Interviewer: The target is the methylated-DNA--[protein]-cysteine S-methyltransferase of Candidatus Marsarchaeota group 2: MVGKTYTEYYSSPIGYYQIVCDDFAVLSVKKVWGEGDSEPNDLARKCACELSEYFGGGRREFSVPVRFDVGTPFQRAVWSTLTKIPCAQTWSYKQVANSLGVKCYRAVGSACGKNPLEIIVPCHRVVDSRGLGGYSAGLDAKVYLLRLEADAVKALLKKV

The starting nanobody, numbered sequentially, is: QVQLVETGGGSVQAGDSLTLSCAASERIENLFSIGWYRQVPGKEREPVAALYLVLDVINYADSVEGRFTISRDNAKNTMYLRMSSLKPEDTAVYYCAAIVLTRGGRLYKYWGQGTQVTVSS

Folding the sequences together gives this model.
């Protein structure tokens, strides 16, 4: 892939997220330790806006186009399967593997940890049978995201 | 589509205990929430207890907290409500309810048929 990428940072309640896009798709969303230099395009700004809406509890699905420019075919299949997990719900690693028709639960877990598009590809919604499992941005971030999503849906139920 | 079947209702004396069961046609761990409502004749259906499956958060109505306990058995796709220290005011039809959120963001609420609990003084 040859082409210019654009970078934007979003300051969330749990730290900065770095957004990397090209002209056509969001390529990376990752929690980072601090704000770096930014050179956003319109897509990067839109992604930051959608993240702002998500953290405010008003967005449960993302509309920005994404593309996997990294990962093995197996990893990309895992990431695509994760998008089937609804907001405020979880699947076990076994459920993800079963959806793929495979039995390699550890390989599924490893693929989740290499997710290039945090939040948009919802690896935080994958849990171990005994607990929360792991998360690349740390368990505090995982708990925050899961609680945020649950609280947002609870608020919808009160309006109904 | 989630189907819910309540069992365990009946007549008891004040101070007794009773356990309700709700069998679900879907895995409970895949739901957003599952819980209990009750309805006294002439009144609106009110929430009693709810289990939110993400992070296993449990909420109870103030009137039952400390007396009622919600639990689940994932292997049996069954939720329970253990009711202790029952009072005549707990007399009602008890309904199991489940909430599912789809990828499109739509909420679906499913109800069971209800089971009668009668508490005599």
């Amino acid at each position: 892939m040859v082409g210019k990428t654009y970078t934007e940072y979003y300051s969330s309640p749990i730290g900065y997220y770095q957004i990397v896009c090209d002209d056509f798709a969001v390529l990376s969303v990752k929690k980072v330790w601090g704000e770096g230099d930014s050179e956003p395009n319109d897509l990067a700004r839109k992604c930051a806006c959608e993240l702002s809406e998500y953290f405010g509890g008003g967005r449960r699905e993302f509309s920005v186009p994404v593309r996997f420019d990294v990962g093995t075919p197996f990893q990309r299949a895992v990431w695509s399967t994760l998008t089937k997990i609804p907001c405020a719900q979880t699947w076990s690693y076994k459920q993800v593997a079963n959806s793929l028709g495979v039995k390699c639960y550890r390989a599924v877990g490893s693929a989740c940890g290499k997710n290039p598009l945090e939040i948009i590809v919802p690896c935080h919604r994958v849990v171990d049978s005994r607990g929360l499992g792991g998360y690349s941005a740390g368990l505090d971030a995982k708990v925050y995201l899961l609680r945020l999503e649950a609280d947002a849906v609870k608020a919808l139920l009160k309006k109904v | 589509q989630v189907q819910l079947v309540e069992t365990g209702g009946g007549s008891v004396q004040a101070g007794d205990s009773l356990t309700l069961s709700c069998a679900a046609s879907e895995r409970i761990e895949n739901l957003f929430s599952i819980g209990w409502y009750r309805q006294v004749p002439g009144k609106e259906r009110e929430p009693v207890a709810a289990l939110y499956l993400v992070l296993d958060v449990i909420n109870y109505a103030d009137s039952v907290e400390g007396r009622f306990t919600i639990s689940r058995d994932n292997a049996k796709n069954t939720m329970y409500l253990r009711m202790s220290s029952l009072k005549p005011e707990d007399t009602a039809v008890y309904y199991c309810a489940a909430i599912v959120l789809t990828r499109g963001g739509r909420l679906y609420k499913y109800w069971g048929q209800g089971t009668q609990v009668t508490v005599s003084s």

Designer: None of these binders has been made or assayed, so all structures and binding effects are predictions.

Interviewer: What happens with Leu101 to Phe and Leu107 to Ile, in the binder's CDR3?

Designer: The pair is expected to hurt. Leu101 rests against the target's Cys87 and forms a backbone hydrogen bond to its Gln89, while Leu107 covers target Leu156 and Leu157. The variant cannot be placed reliably, so the start remains the working design.

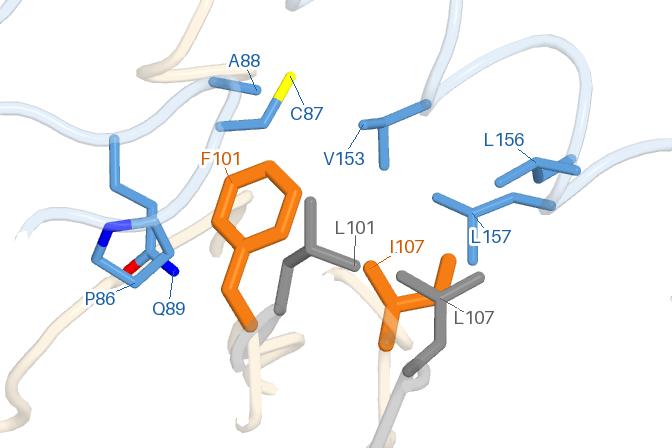
Leu101 to Phe and Leu107 to Ile are overlaid on the earlier pose near target Cys87, Gln89 and Leu157, with old side chains gray, new ones orange and target residues blue. Each close-up shows one of several predicted models, with close polar atoms joined by dashes; only those that persist from model to model count as bonds in the text.

Interviewer: What about Val57 to Asp in CDR2, with Val100 to Tyr in CDR3?

Designer: Predicted affinity increases greatly, and both changes enter the working design. Each valine only grazes the target. Asp57 forms salt bridges with the target's positively charged Arg147 and Lys154, and the larger Tyr100 lies against its Gln89. Binder Asn30 and Phe32 also gain hydrogen bonds. Charge pairing and fuller packing may both contribute.

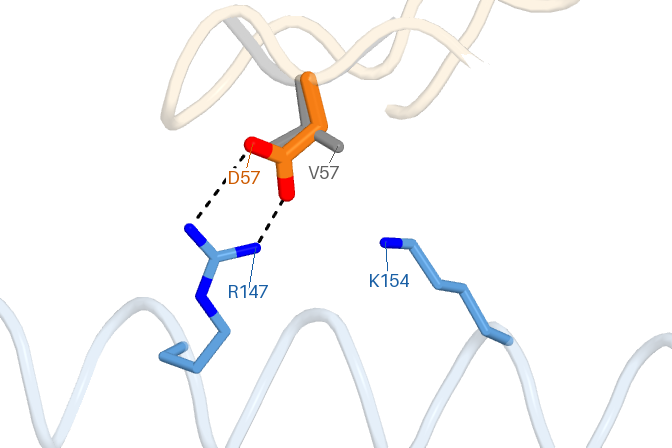
Val57 to Asp is shown with target Arg147 and Lys154.

Interviewer: And Gly105 to Asn with Leu107 to Gln, both in CDR3?

Designer: They are predicted to weaken binding and are dropped. Asn105 gains packing against target Arg60, and Gln107 still meets target Leu157, though a polar amide probably suits that leucine less. Elsewhere, binder Tyr100 loses its packing and Asp57 comes near the target's like-charged Asp151.

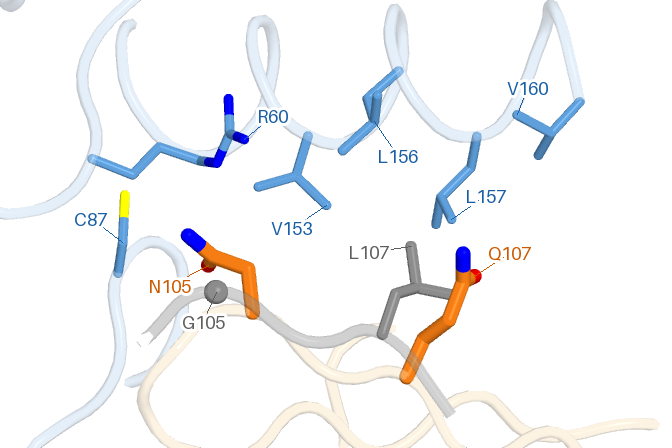
Gly105 to Asn and Leu107 to Gln appear with target Arg60, Leu156 and Leu157.

Interviewer: How does Asn30 to Lys in CDR1 fare alongside Tyr100 to Trp?

Designer: Predicted affinity decreases, so neither stays. Asn30 hydrogen-bonds to the target's Gln95 and Thr90 backbone, whereas Lys30 merely brushes the surface. Trp100, despite its larger ring, finds no lasting contact to replace the tyrosine's with target Gln89.

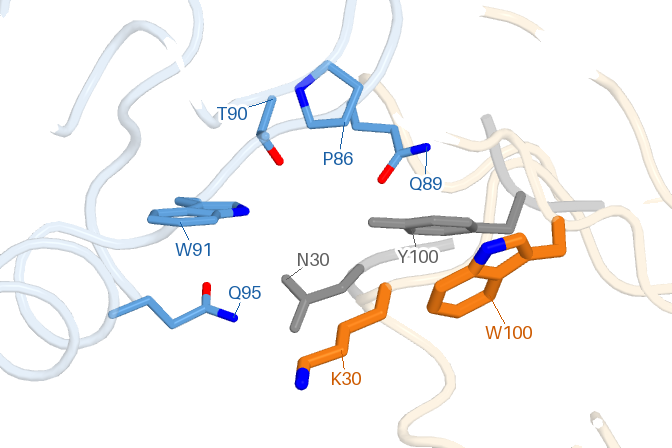
Asn30 to Lys and Tyr100 to Trp appear with target Gln89, Thr90 and Gln95.

Interviewer: What about Val54 to Ser and Asp57 to Glu, in CDR2?

Designer: Together they are expected to help, and both join the working design. Ser54 gives up valine's packing against target Ala88, Gln89, Thr90 and Leu146. Glu57 keeps both salt bridges, and binder Arg103 gains one with target Glu61. A smaller residue and a longer acid may let the binder settle more comfortably.

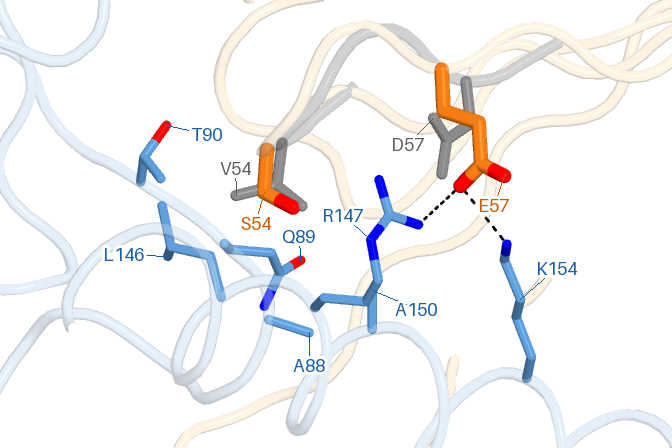
Val54 to Ser and Asp57 to Glu appear with target Ala88, Leu146, Arg147 and Lys154.

Interviewer: And Glu57 to Val, with Ile99 to Ala in CDR3?

Designer: Predicted affinity decreases sharply, and both are discarded. The binder adopts a different pose: Val57 meets target Leu132 with no salt bridges, and position 99 leaves target Leu157 for a faint touch on Asp140. Removing both a charged and a hydrophobic anchor may explain the shift.

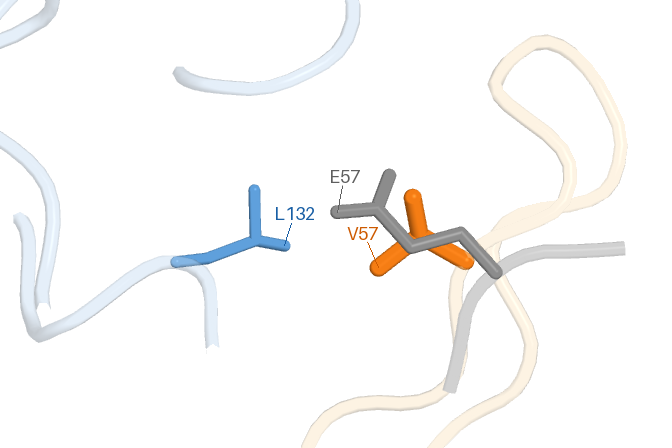
Glu57 to Val is shown near target Leu132, with the old binder overlaid on the new pose.

Interviewer: What do Asn30 to Lys and Phe32 to Val do in CDR1?

Designer: They are predicted to weaken binding greatly and are dropped, with no trustworthy pose. Phe32 lies against target Ala88, Gln89, Ala150, Val153 and Leu157. Valine is probably too small to span that largely hydrophobic patch, and lysine may forfeit Asn30's hydrogen bonds.

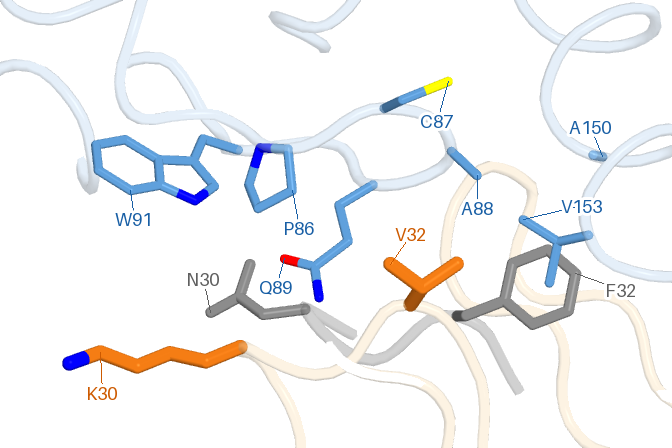
Asn30 to Lys and Phe32 to Val appear with target Ala88, Gln89, Ala150 and Val153.

Interviewer: What if Glu57 to Val comes with Ile99 to Thr?

Designer: That is expected to hurt badly, and is not kept. No dependable pose emerges, but valine cannot form salt bridges, and threonine offers target Leu157 less hydrophobic surface than isoleucine does.

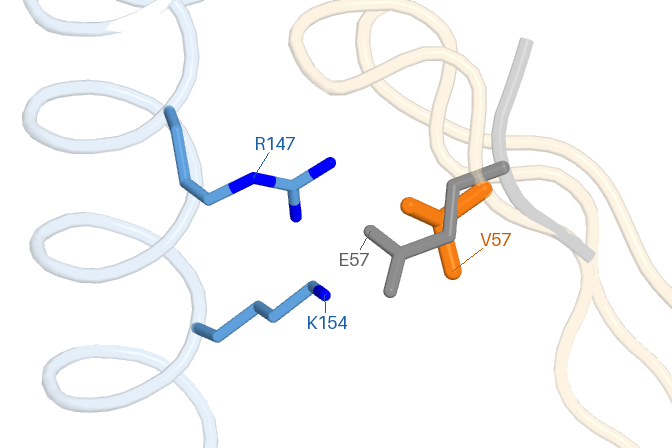
Glu57 to Val is overlaid on the earlier pose beside target Arg147 and Lys154.

Interviewer: And Ser54 to Val, with Arg106 to Val in CDR3?

Designer: Predicted affinity decreases, so the working design stands. Val54 regains packing against target Ala88 and Leu146, and neither residue at 106 holds a steady contact. The contacts don't explain the decline.

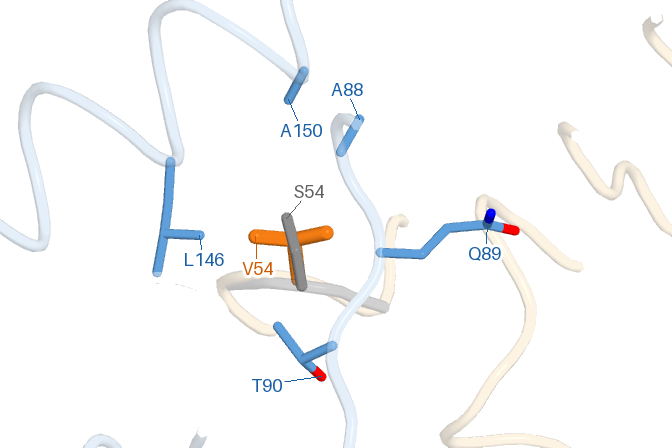
Ser54 to Val is shown with target Ala88 and Leu146.

Interviewer: How about Leu31 to Ile in CDR1, with Glu57 to Val?

Designer: Predicted affinity falls steeply, leaving no reliable pose, and neither is kept. Leu31 only skims target Gln89, so losing the acid that pairs with target Arg147 and Lys154 is a plausible cause, though the changes cannot be separated.

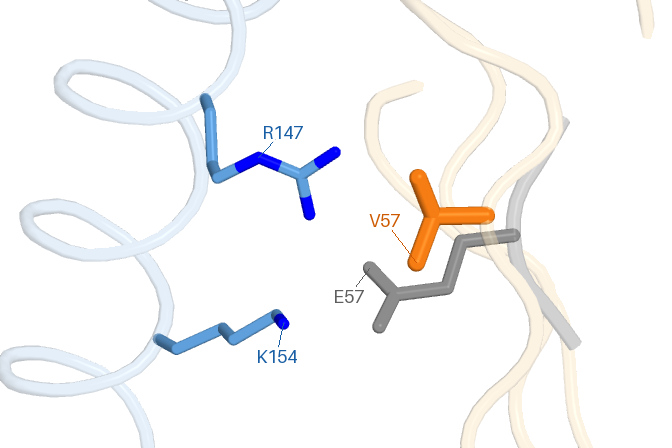
Glu57 to Val appears with target Arg147 and Lys154.

Interviewer: What about Asn30 to Leu with Phe32 to Val?

Designer: This design is expected to hurt binding severely and is set aside. Its placement is uncertain, but leucine's side chain cannot hydrogen-bond to target Thr90 or Gln95, and valine lacks phenylalanine's broad packing surface.

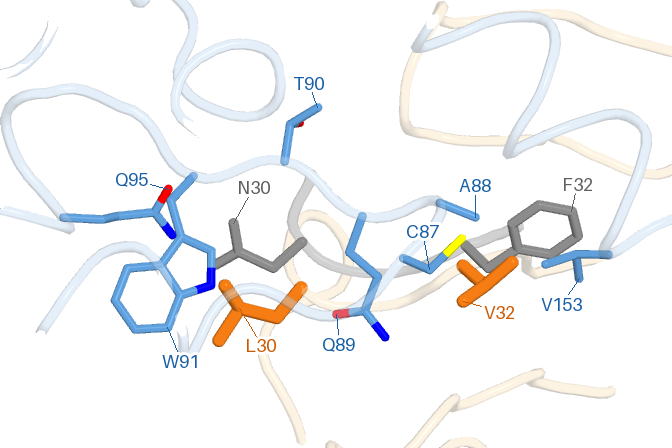
Asn30 to Leu and Phe32 to Val appear with target Gln89, Thr90, Gln95 and Val153.

Interviewer: And Leu101 to Phe with Leu107 to Lys?

Designer: Binding is predicted to weaken greatly, with no credible pose, so both leucines stay. Phenylalanine may crowd the site at target Cys87, while lysine would bring a charge to the target's hydrophobic Leu156 and Leu157.

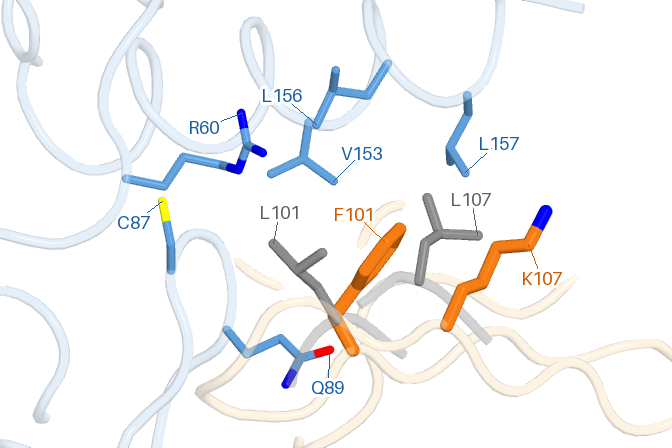
Leu101 to Phe and Leu107 to Lys appear with target Cys87, Leu156 and Leu157.

Interviewer: What comes of Phe32 to Gly and Tyr100 to Val?

Designer: Predicted affinity decreases sharply, and both are rejected. The binder cannot be positioned with confidence. Glycine removes the ring lying between the target's loop and helix, and valine probably cannot match tyrosine's reach to target Pro86 and Gln89.

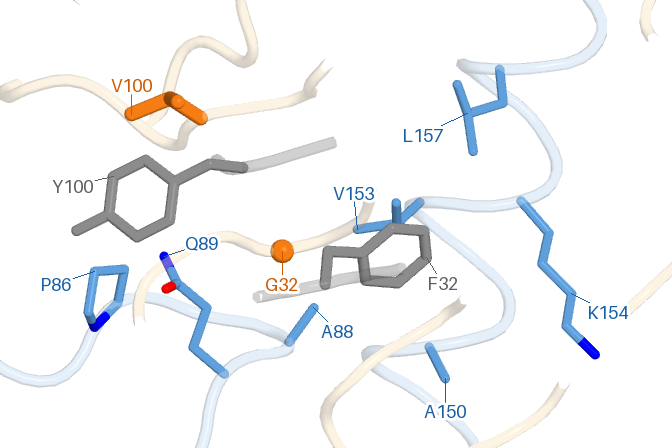
Phe32 to Gly and Tyr100 to Val appear with target Pro86, Gln89, Ala150 and Val153.

Interviewer: Suppose Tyr100 to Val comes with Ser54 to Val?

Designer: That pair is expected to hurt and is dropped. Val54 adds packing against target Ala88, Gln89 and Leu146, but Val100 hardly reaches Gln89, and binder Asn30 loses its hydrogen bond to target Thr90.

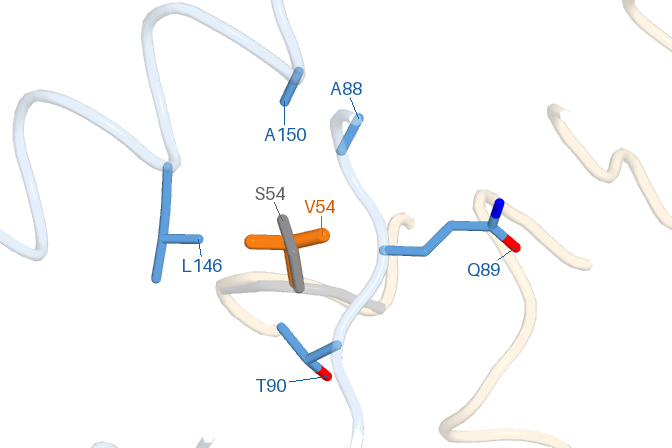
Ser54 to Val appears with target Ala88, Gln89 and Leu146.

Interviewer: And Ser54 to Val with Tyr100 to Ile?

Designer: Predicted affinity decreases, so neither stays. Val54 again packs more than serine, but Ile100 makes no stable contact, and binder Asn30 and Phe32 each lose a hydrogen bond. Tyrosine may help hold CDR1 against the target's loop.

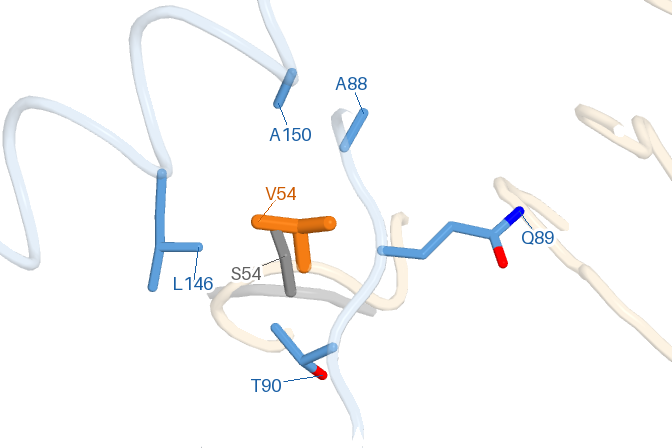
Ser54 to Val is shown with target Ala88, Gln89, Leu146 and Ala150.

Interviewer: How do Leu101 to Ile and Arg103 to Pro fare in CDR3?

Designer: They are predicted to weaken binding and are discarded. Ile101 keeps the backbone bond to target Gln89 but shifts its packing from Cys87 to Gln89 and Val153. Pro103 makes only glancing contact, giving up arginine's salt bridge to target Glu61 and hydrogen bond to the Thr83 backbone, which probably contributes.

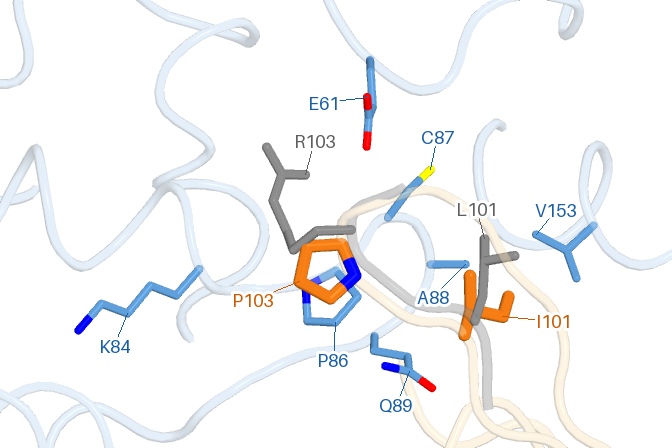
Leu101 to Ile and Arg103 to Pro appear with target Glu61, Cys87, Gln89 and Val153.

Interviewer: What about Arg27 to Tyr in CDR1, with Ser54 to Val?

Designer: The combination is expected to hurt and is not kept. Either residue at 27 just brushes target Gln95. Val54 packs more closely, yet binder Arg103 loses its salt bridge to target Glu61, perhaps through a shift in how the binder sits.

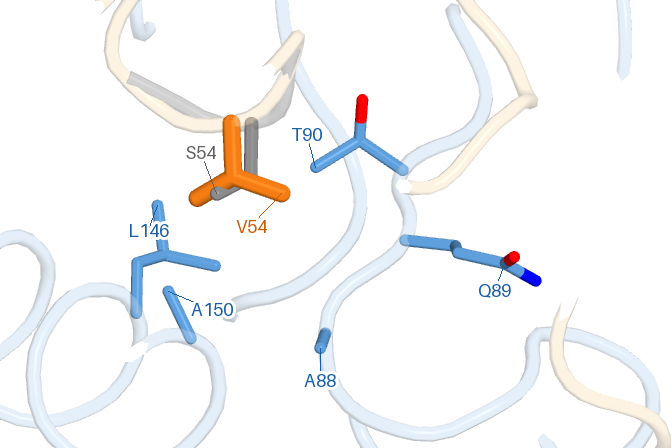
Ser54 to Val appears beside target Ala88, Gln89 and Leu146.

Interviewer: And Tyr52 to Trp in CDR2, with Leu107 to Phe?

Designer: Predicted affinity decreases greatly, with no convincing pose, and both are dropped. Tyr52 rests against target Lys154, and Leu107 against target Leu156 and Leu157. The bulkier replacements may not fit.

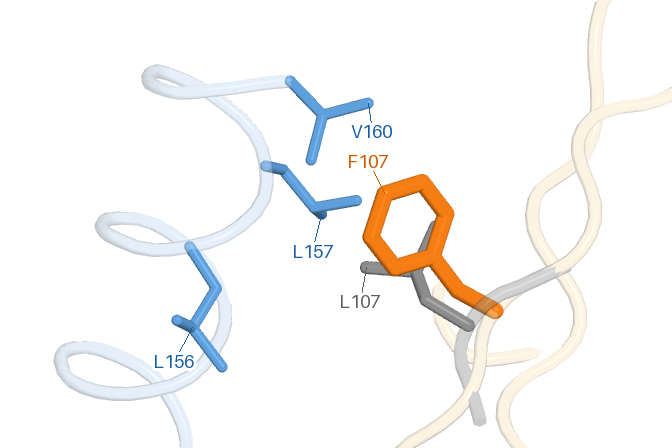
Leu107 to Phe is shown with target Leu156, Leu157 and Val160.

Interviewer: Which design comes out best overall?

Designer: The one carrying Val54 to Ser, Val57 to Glu and Val100 to Tyr. It is predicted to bind far more strongly than the start, with a confidently modelled interface. Its sequence is: QVQLVETGGGSVQAGDSLTLSCAASERIENLFSIGWYRQVPGKEREPVAALYLSLDEINYADSVEGRFTISRDNAKNTMYLRMSSLKPEDTAVYYCAAIYLTRGGRLYKYWGQGTQVTVSS

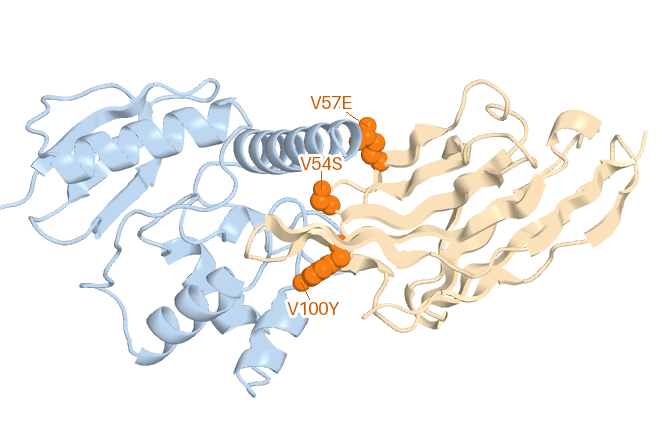
The final complex shows the target in pale blue, the binder in pale orange and the changed side chains as orange spheres.

Interviewer: What does this target want from a binder?

Designer: The predictions favor an acid at binder position 57, facing target Arg147 and Lys154, and Arg103 opposite target Glu61. Along the target's loop around Gln89, they favor Asn30 for hydrogen bonds, the rings of Phe32 and Tyr100, and Leu101. Against the target's helical surface, they favor the binder's hydrophobic Leu55, Ile99 and Leu107, along with Tyr52. At 54, small serine is preferred to valine despite packing less.

They disfavor removing the acid, shrinking Phe32 or Ile99, replacing Asn30 or Tyr100, and putting polar or bulkier residues at 107. Every change comes paired with another, so these preferences for single positions remain inferences.